The target is a bacterial MoaD/ThiS family protein.

Target sequence: MAKEVLVKYFNIIRGITSKSEERIRLNDEAVLSDLLFHLIDIYGQSFEKYIFNDKRELNSYIHLARKGQLNTVSLKQKINNDDEYYLFVAISGG

Starting binder sequence: MESLFDELIRVIERHESRYAERAEELAERAEARGISAEIIRIFIRMAESNPGSIGDLFEILESFLD

Modelled complex:
Amino acid sequence: MAKEVLVKYFNIIRGITSKSEERIRLNDEAVLSDLLFHLIDIYGQSFEKYIFNDKRELNSYIHLARKGQLNTVSLKQKINNDDEYYLFVAISGG
Amino acid sequence: MESLFDELIRVIERHESRYAERAEELAERAEARGISAEIIRIFIRMAESNPGSIGDLFEILESFLD
Repeated sequence: MAKEVLVKYFNIIRGITSKSEERIRLNDEAVLSDLLFHLIDIYGQSFEKYIFNDKRELNSYIHLARKGQLNTVSLKQKINNDDEYYLFVAISGG
Repeated sequence: MESLFDELIRVIERHESRYAERAEELAERAEARGISAEIIRIFIRMAESNPGSIGDLFEILESFLD
């Protein structure tokens, strides 16, 4: 049974996707990193280079949050049907 | 001593004073809901690094508080 989630894009990410939000279908067993890999398949290397560093970790200025989740997400956490995720940028001062 | 929620309000007010009252309201609600310190620190960084995105910050924060 496939799961469907809403992803909202903020900051410069909105420009990369040309969308403010998007519904994504993932398989029943998907974890959060699968969502990111799916987006890379859609948007290509420009998205990938912005989101992940050379070590296949999220760049430090990229943040992902789930609606209603009061603590930070884990890329290994399971996706639930009708989840809403926010992908946004917060750069350290300097 | 200033809390992280007070710090978020101060940073928003410093950059976009027109949002100070809304920032206070949302920060008080966020504190009541127990949003983690780590998430609040991320919001502080967002407000500091890109003041033009404070409207986006409020959109994200409000969705957590529904």

Every structure and every change in binding described here comes from computation, not from measurement.

## Step 1: Asn50Gln

How does the binder mutation Asn50Gln affect predicted binding?

Result: Binding is essentially unchanged. Asn50, in a binder loop, only grazes target Asn11, while the longer glutamine rests against target Val89. Binder Arg33 also picks up target Leu70, and binder Ser53 hydrogen-bonds to Asn11, with no net benefit. The starting design remains the template, the best design so far, on which each new mutation is made.

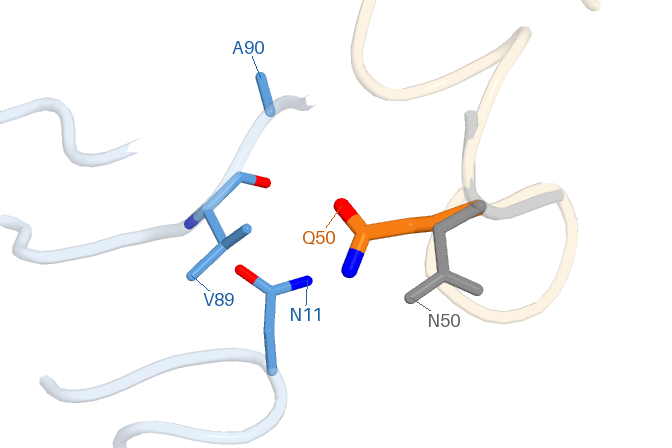
Asn50Gln near target Asn11, Val89 and Ala90, with the old side chain gray, the new one orange and target residues blue. In every panel, a dashed line is a polar contact in that particular model; the text follows the consensus of the predictions, so the two can differ.

## Step 2: Ile60Thr

Is the predicted effect of Ile60Thr on affinity positive, negative or null?

Result: Strongly negative. Ile60, in binder helix 4, packs against an aromatic cluster of target Phe10, Tyr86 and Phe88. With threonine, the binder cannot be placed reliably on the target. A smaller, polar side chain probably covers these rings poorly. The template keeps Ile60.

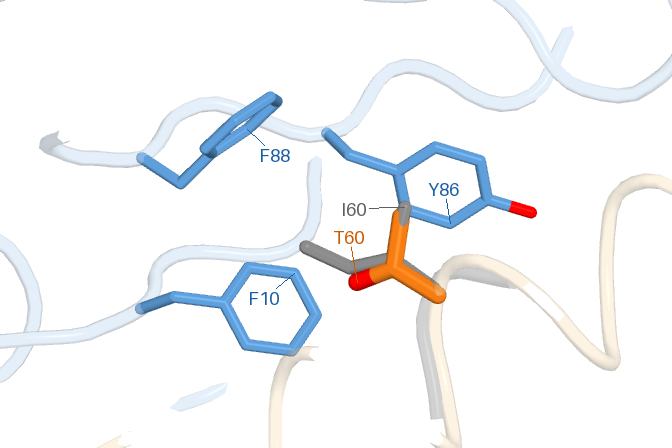
Ile60Thr laid onto the template's pose, with target Phe10, Tyr86 and Phe88.

## Step 3: Arg45Gln

True or false: compared with the template, Arg45Gln changes predicted binding very little.

Result: True. Arginine and glutamine both lie against target Ser92 from this position in binder helix 3. The contact evidently needs no positive charge. The mutation is not kept.

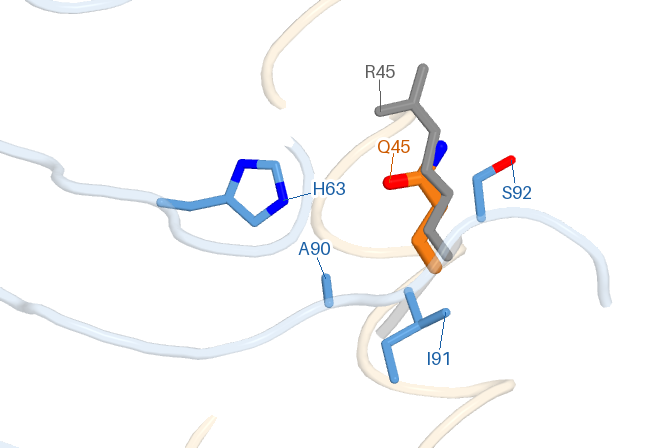
Arg45Gln with target His63, Ala90, Ile91 and Ser92.

## Step 4: Ser49Trp

Should Ser49Trp be considered a gain-of-binding variant?

Result: No, it is predicted to be neutral. Ser49, in binder helix 3, touches target Ile91 and hydrogen-bonds to its backbone. Tryptophan lies against target Ser92 and Gly93 instead, and binder Asn50 takes over the bond to Ile91. Binder Ser53 and Asp56 gain hydrogen bonds to target Asn11, while binder Ser63 loses its bond to target Tyr86. These exchanges appear to cancel, and Ser49 stays.

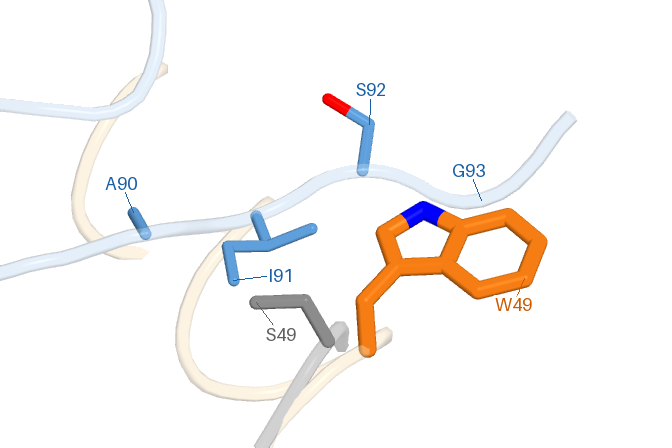
Ser49Trp beside target Ala90, Ile91, Ser92 and Gly93.

## Step 5: Met46Ile

Is the Met46Ile variant worth pursuing for binding?

Result: No, it is predicted to bind far worse. Met46, in binder helix 3, packs against target Phe88 and Ala90, and the variant yields no dependable model of the complex. Both residues are hydrophobic, so shape may be the issue: methionine is long and flexible, whereas isoleucine branches next to the backbone. The template retains methionine.

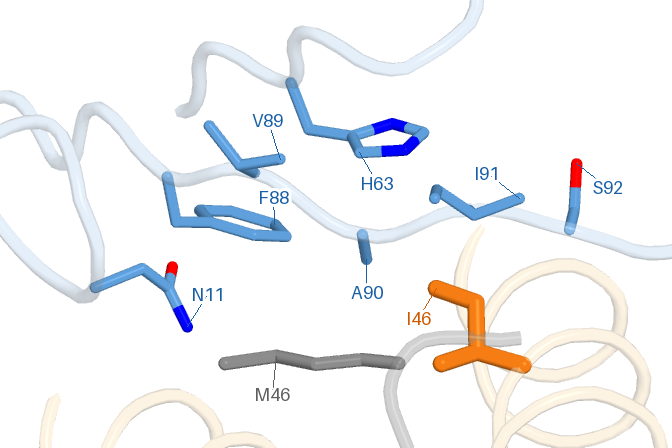
Met46Ile amid target Asn11, His63, Phe88, Val89, Ala90, Ile91 and Ser92.

## Step 6: Ile39Leu

Characterise the predicted binding outcome of Ile39Leu.

Result: Improved binding. Ile39, in binder helix 3, contacts the target loop at Leu70, Asn71 and Thr72, while leucine keeps only Thr72. Binder Asp56 gains a hydrogen bond to the backbone of target Asn11, but binder Ser49 and Phe64 lose their packing against target Ile91 and Ala65, respectively. These contacts do not explain the gain, though leucine's greater preference for helices may contribute. The variant becomes the template.

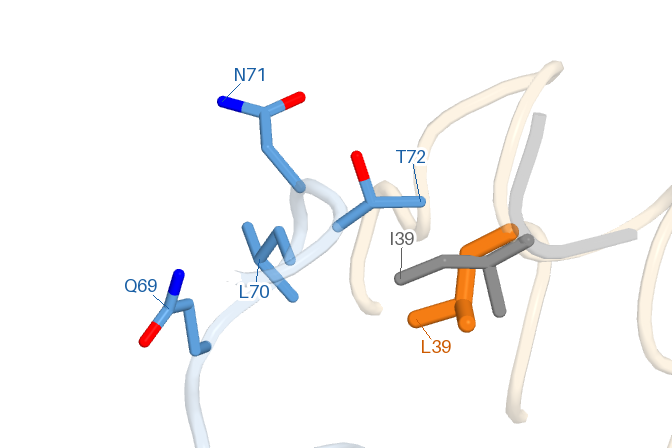
Ile39Leu next to target Gln69, Leu70, Asn71 and Thr72.

## Step 7: Ile42Lys

Is Ile42Lys expected to have a positive, negative or null effect on affinity?

Result: Negative, by a large margin. Ile42, in binder helix 3, sits against His63 and Phe88 on the target's strands. With lysine, no convincing bound arrangement emerges. The likely cost is burying a charge where a hydrophobic side chain covered the rings. Ile42 stays.

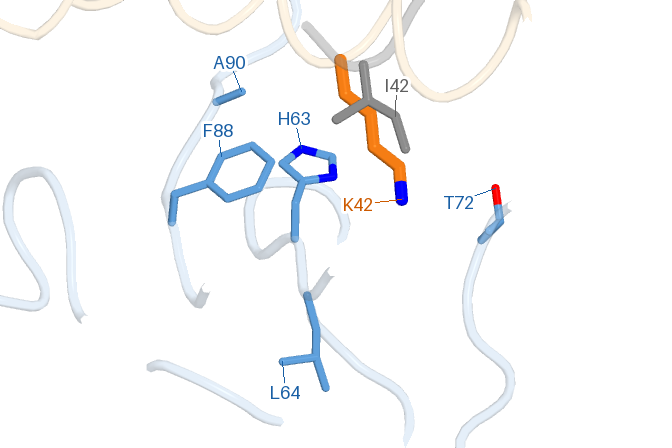
Ile42Lys with target His63, Leu64, Thr72, Phe88 and Ala90.

## Step 8: Ile60Phe

True or false: Ile60Phe leaves predicted binding close to that of the template.

Result: False; binding deteriorates. Phenylalanine touches target Phe10, Tyr86 and Phe88, just as isoleucine does. Binder Phe64 regains target Ala65, but binder Asp56 loses both its packing on target Phe10 and its hydrogen bond to the Asn11 backbone. The larger ring may disturb its neighbours, suggesting that the site selects for size as well as hydrophobicity. The mutation is dropped.

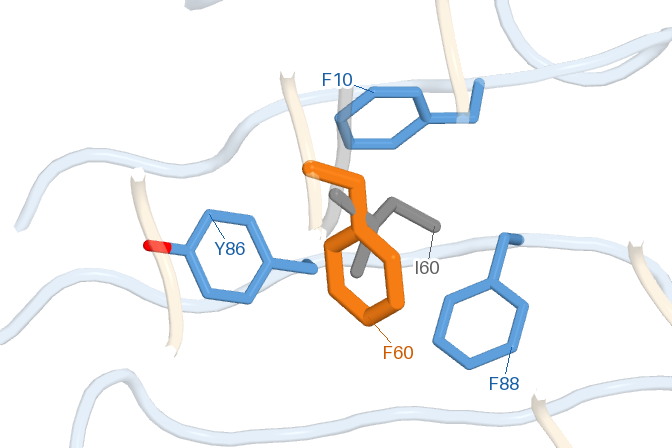
Ile60Phe against target Phe10, Tyr86 and Phe88.

## Step 9: Asp66Glu

Does Asp66Glu count as a gain-of-binding variant?

Result: No, predicted binding is neutral. The binder's last residue makes only glancing contact with target Lys67, whether it is aspartate or glutamate. The charge is the same, and the extra length finds no new partner. The template is unchanged.

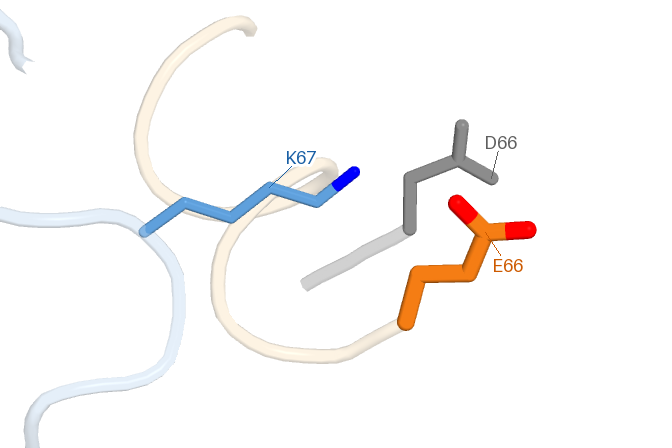
Asp66Glu near target Lys67.

## Step 10: Arg33Ala

Is Arg33Ala worth pursuing for binding?

Result: Not for binding, which is predicted to stay about the same. Arg33, in binder helix 2, only brushes target Leu70, and so does alanine. The long, charged side chain seems to contribute little in this template, which is kept as it is.

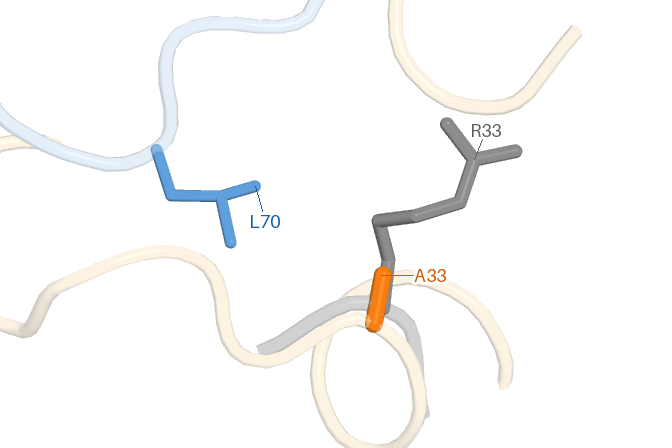
Arg33Ala near target Leu70.

## Step 11: Ile60Tyr

How would you characterise the predicted outcome of Ile60Tyr?

Result: Severely impaired binding. Isoleucine nestles among target Phe10, Tyr86 and Phe88, but the tyrosine variant has no trustworthy bound pose. Tyrosine combines the bulk of phenylalanine with a hydroxyl like threonine's, and the site probably tolerates neither well. Ile60 is retained.

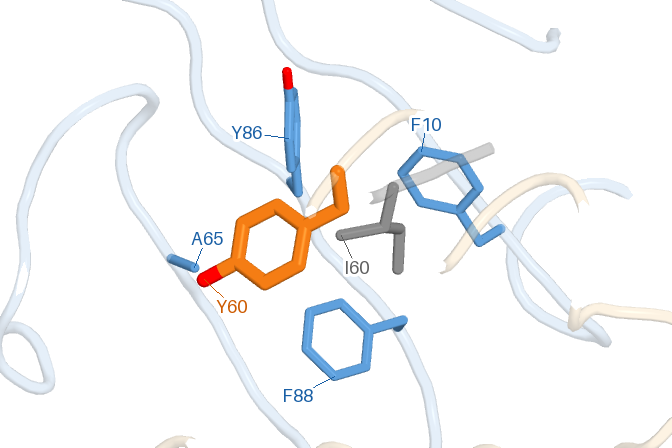
Ile60Tyr with target Phe10, Ala65, Tyr86 and Phe88.

## Step 12: Phe64Val

Is the modelled effect of Phe64Val on affinity positive, negative or null?

Result: Strongly positive. Phe64, in binder helix 4, lies against target Lys67, Gly68, Gln69 and Tyr86, and its backbone hydrogen-bonds to Tyr86. Valine instead packs against target Leu70 and forms a backbone-to-backbone hydrogen bond with Gly68.

Elsewhere, binder Glu59 gains a salt bridge to target Lys8, and binder Arg33 and Ser49 pack against target Leu70 and Ile91, respectively, although binder Asp56 loses its bond to the Asn11 backbone. The smaller side chain plausibly lets the helix end settle against the target loop. This variant is the new template.

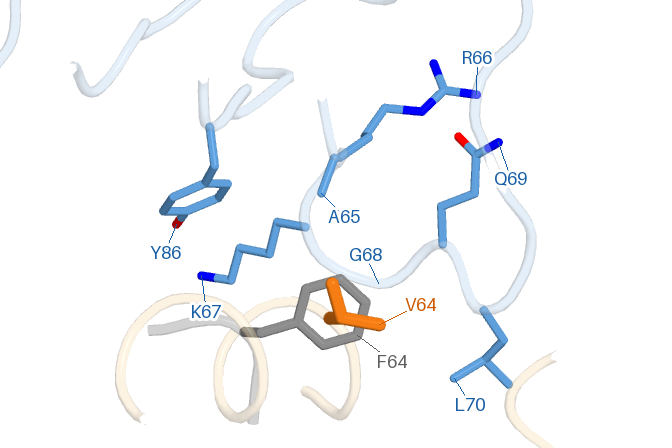
Phe64Val beside target Ala65, Arg66, Lys67, Gly68, Gln69, Leu70 and Tyr86.

## Step 13: Ser63Arg

True or false: Ser63Arg makes little difference to predicted binding.

Result: True. At this position in binder helix 4, both residues pack against target Tyr86 and share a backbone hydrogen bond with target Gly68. Arginine trades serine's hydrogen bond to Tyr86 for a salt bridge to target Glu84, but also brings its charge close to the positive target Lys8. Binder Ser53 loses its bond to target Asn11. Gains and losses seem to balance, so Ser63 stays.

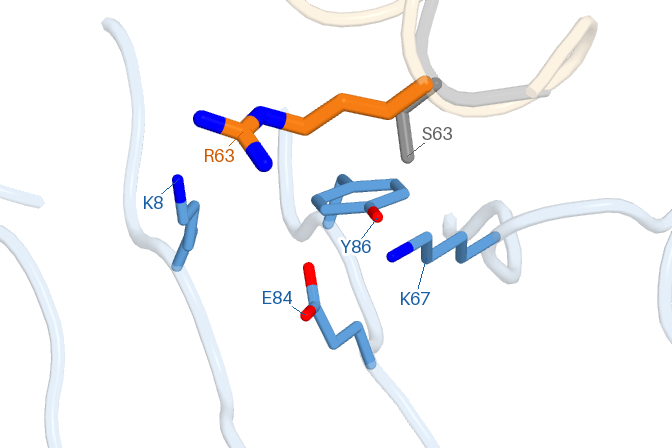
Ser63Arg with target Lys8, Lys67, Glu84 and Tyr86.

## Step 14: Met46Ile

On the Ile39Leu/Phe64Val template, should Met46Ile be considered a gain-of-binding variant?

Result: No, it is predicted to lose binding, though less severely than in step 5. Here methionine packs against target Phe88, and isoleucine against both Phe88 and Ala90, so lost contacts cannot account for the decline. A poorer fit of the branched side chain remains a plausible cause. Met46 is kept.

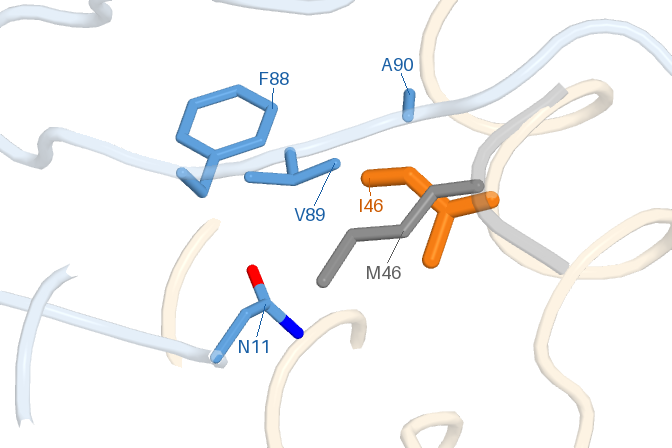
Met46Ile with target Asn11, Phe88, Val89 and Ala90.

## Step 15: Val64Trp

As far as binding goes, is Val64Trp worth pursuing?

Result: No, it is expected to bind much worse. Tryptophan spreads over target Ala65, Gly68, Gln69 and Tyr86, giving up valine's contact with Leu70 and its backbone bond to Gly68. Binder Ser63 also loses its bond to Gly68, binder Glu59 its salt bridge to target Lys8, and binder Arg33 its packing on Leu70. Like phenylalanine, a large ring probably keeps the helix end from seating well. Val64 remains.

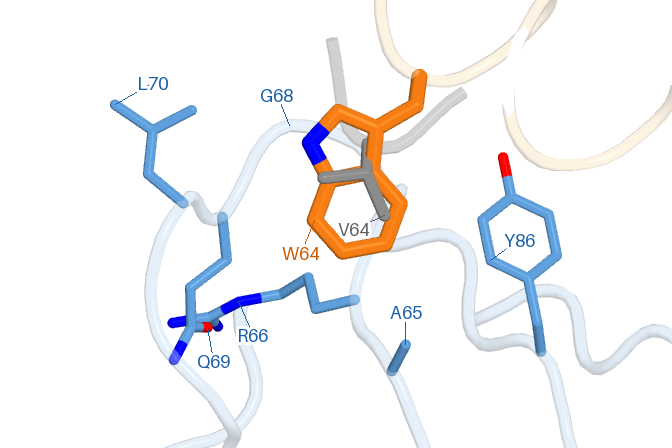
Val64Trp among target Ala65, Arg66, Gly68, Gln69, Leu70 and Tyr86.

## Step 16: Glu38Lys

Characterise the computed effect of Glu38Lys on binding.

Result: Virtually unchanged binding. Glu38, in binder helix 3, touches target Thr72 and hydrogen-bonds to it, while lysine keeps only the packing. Neither that bond nor the sign of the charge appears to matter much. The mutation is not carried forward.

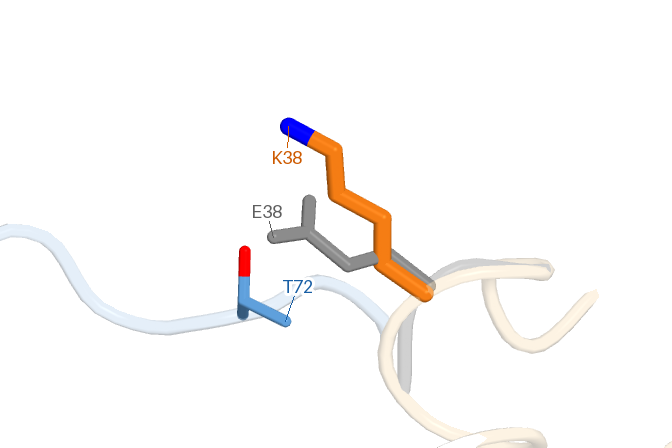
Glu38Lys beside target Thr72.

## Step 17: Leu65Ile

Is the predicted effect of Leu65Ile positive, negative or null?

Result: Null. Leu65, at the end of binder helix 4, hardly reaches target Leu70, whereas isoleucine packs against it. This extra hydrophobic contact is apparently too minor to matter, and the template stands.

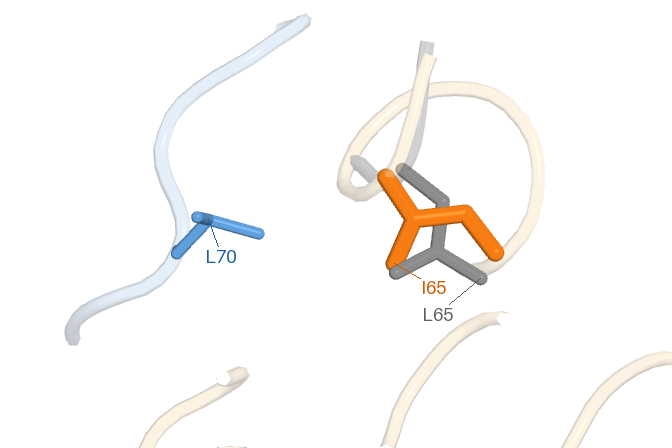
Leu65Ile near target Leu70.

## What this target wants from a binder

The best design is Ile39Leu/Phe64Val. It is predicted to bind far better than the starting design, and its interface is modelled with confidence.

Final binder sequence: MESLFDELIRVIERHESRYAERAEELAERAEARGISAELIRIFIRMAESNPGSIGDLFEILESVLD

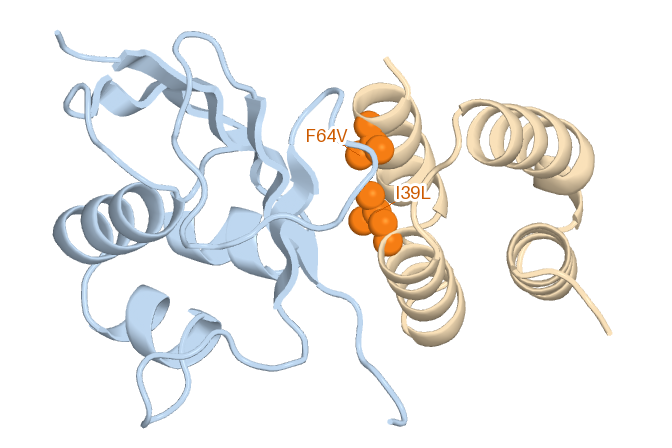
The final complex, with the target pale blue, the binder pale orange and the side chains that differ from the start as orange spheres.

The predictions favor a well-fitted, nonaromatic hydrophobic core on binder helices 3 and 4. Ile42 covers target His63 and Phe88, Met46 rests on Phe88, and Ile60 meets Phe10, Tyr86 and Phe88. The substitutions to avoid are lysine at 42, isoleucine at 46, and polar or aromatic side chains at 60.

Along the target loop from Gly68 to Thr72, the models favor leucine over isoleucine at binder position 39. In the final complex, Leu39 contacts target Leu70, Asn71 and Thr72. Position 64 does best with the compact valine, which reaches Leu70 and is accompanied by a backbone bond to Gly68 and a salt bridge from binder Glu59 to target Lys8. Large aromatic rings are disfavored there.

Binder positions 33, 38, 45, 49, 50, 63, 65 and 66 tolerate the substitutions tried without any predicted gain. Overall, the predictions favor the right side-chain size and shape at the core and loop positions over simply adding contacts.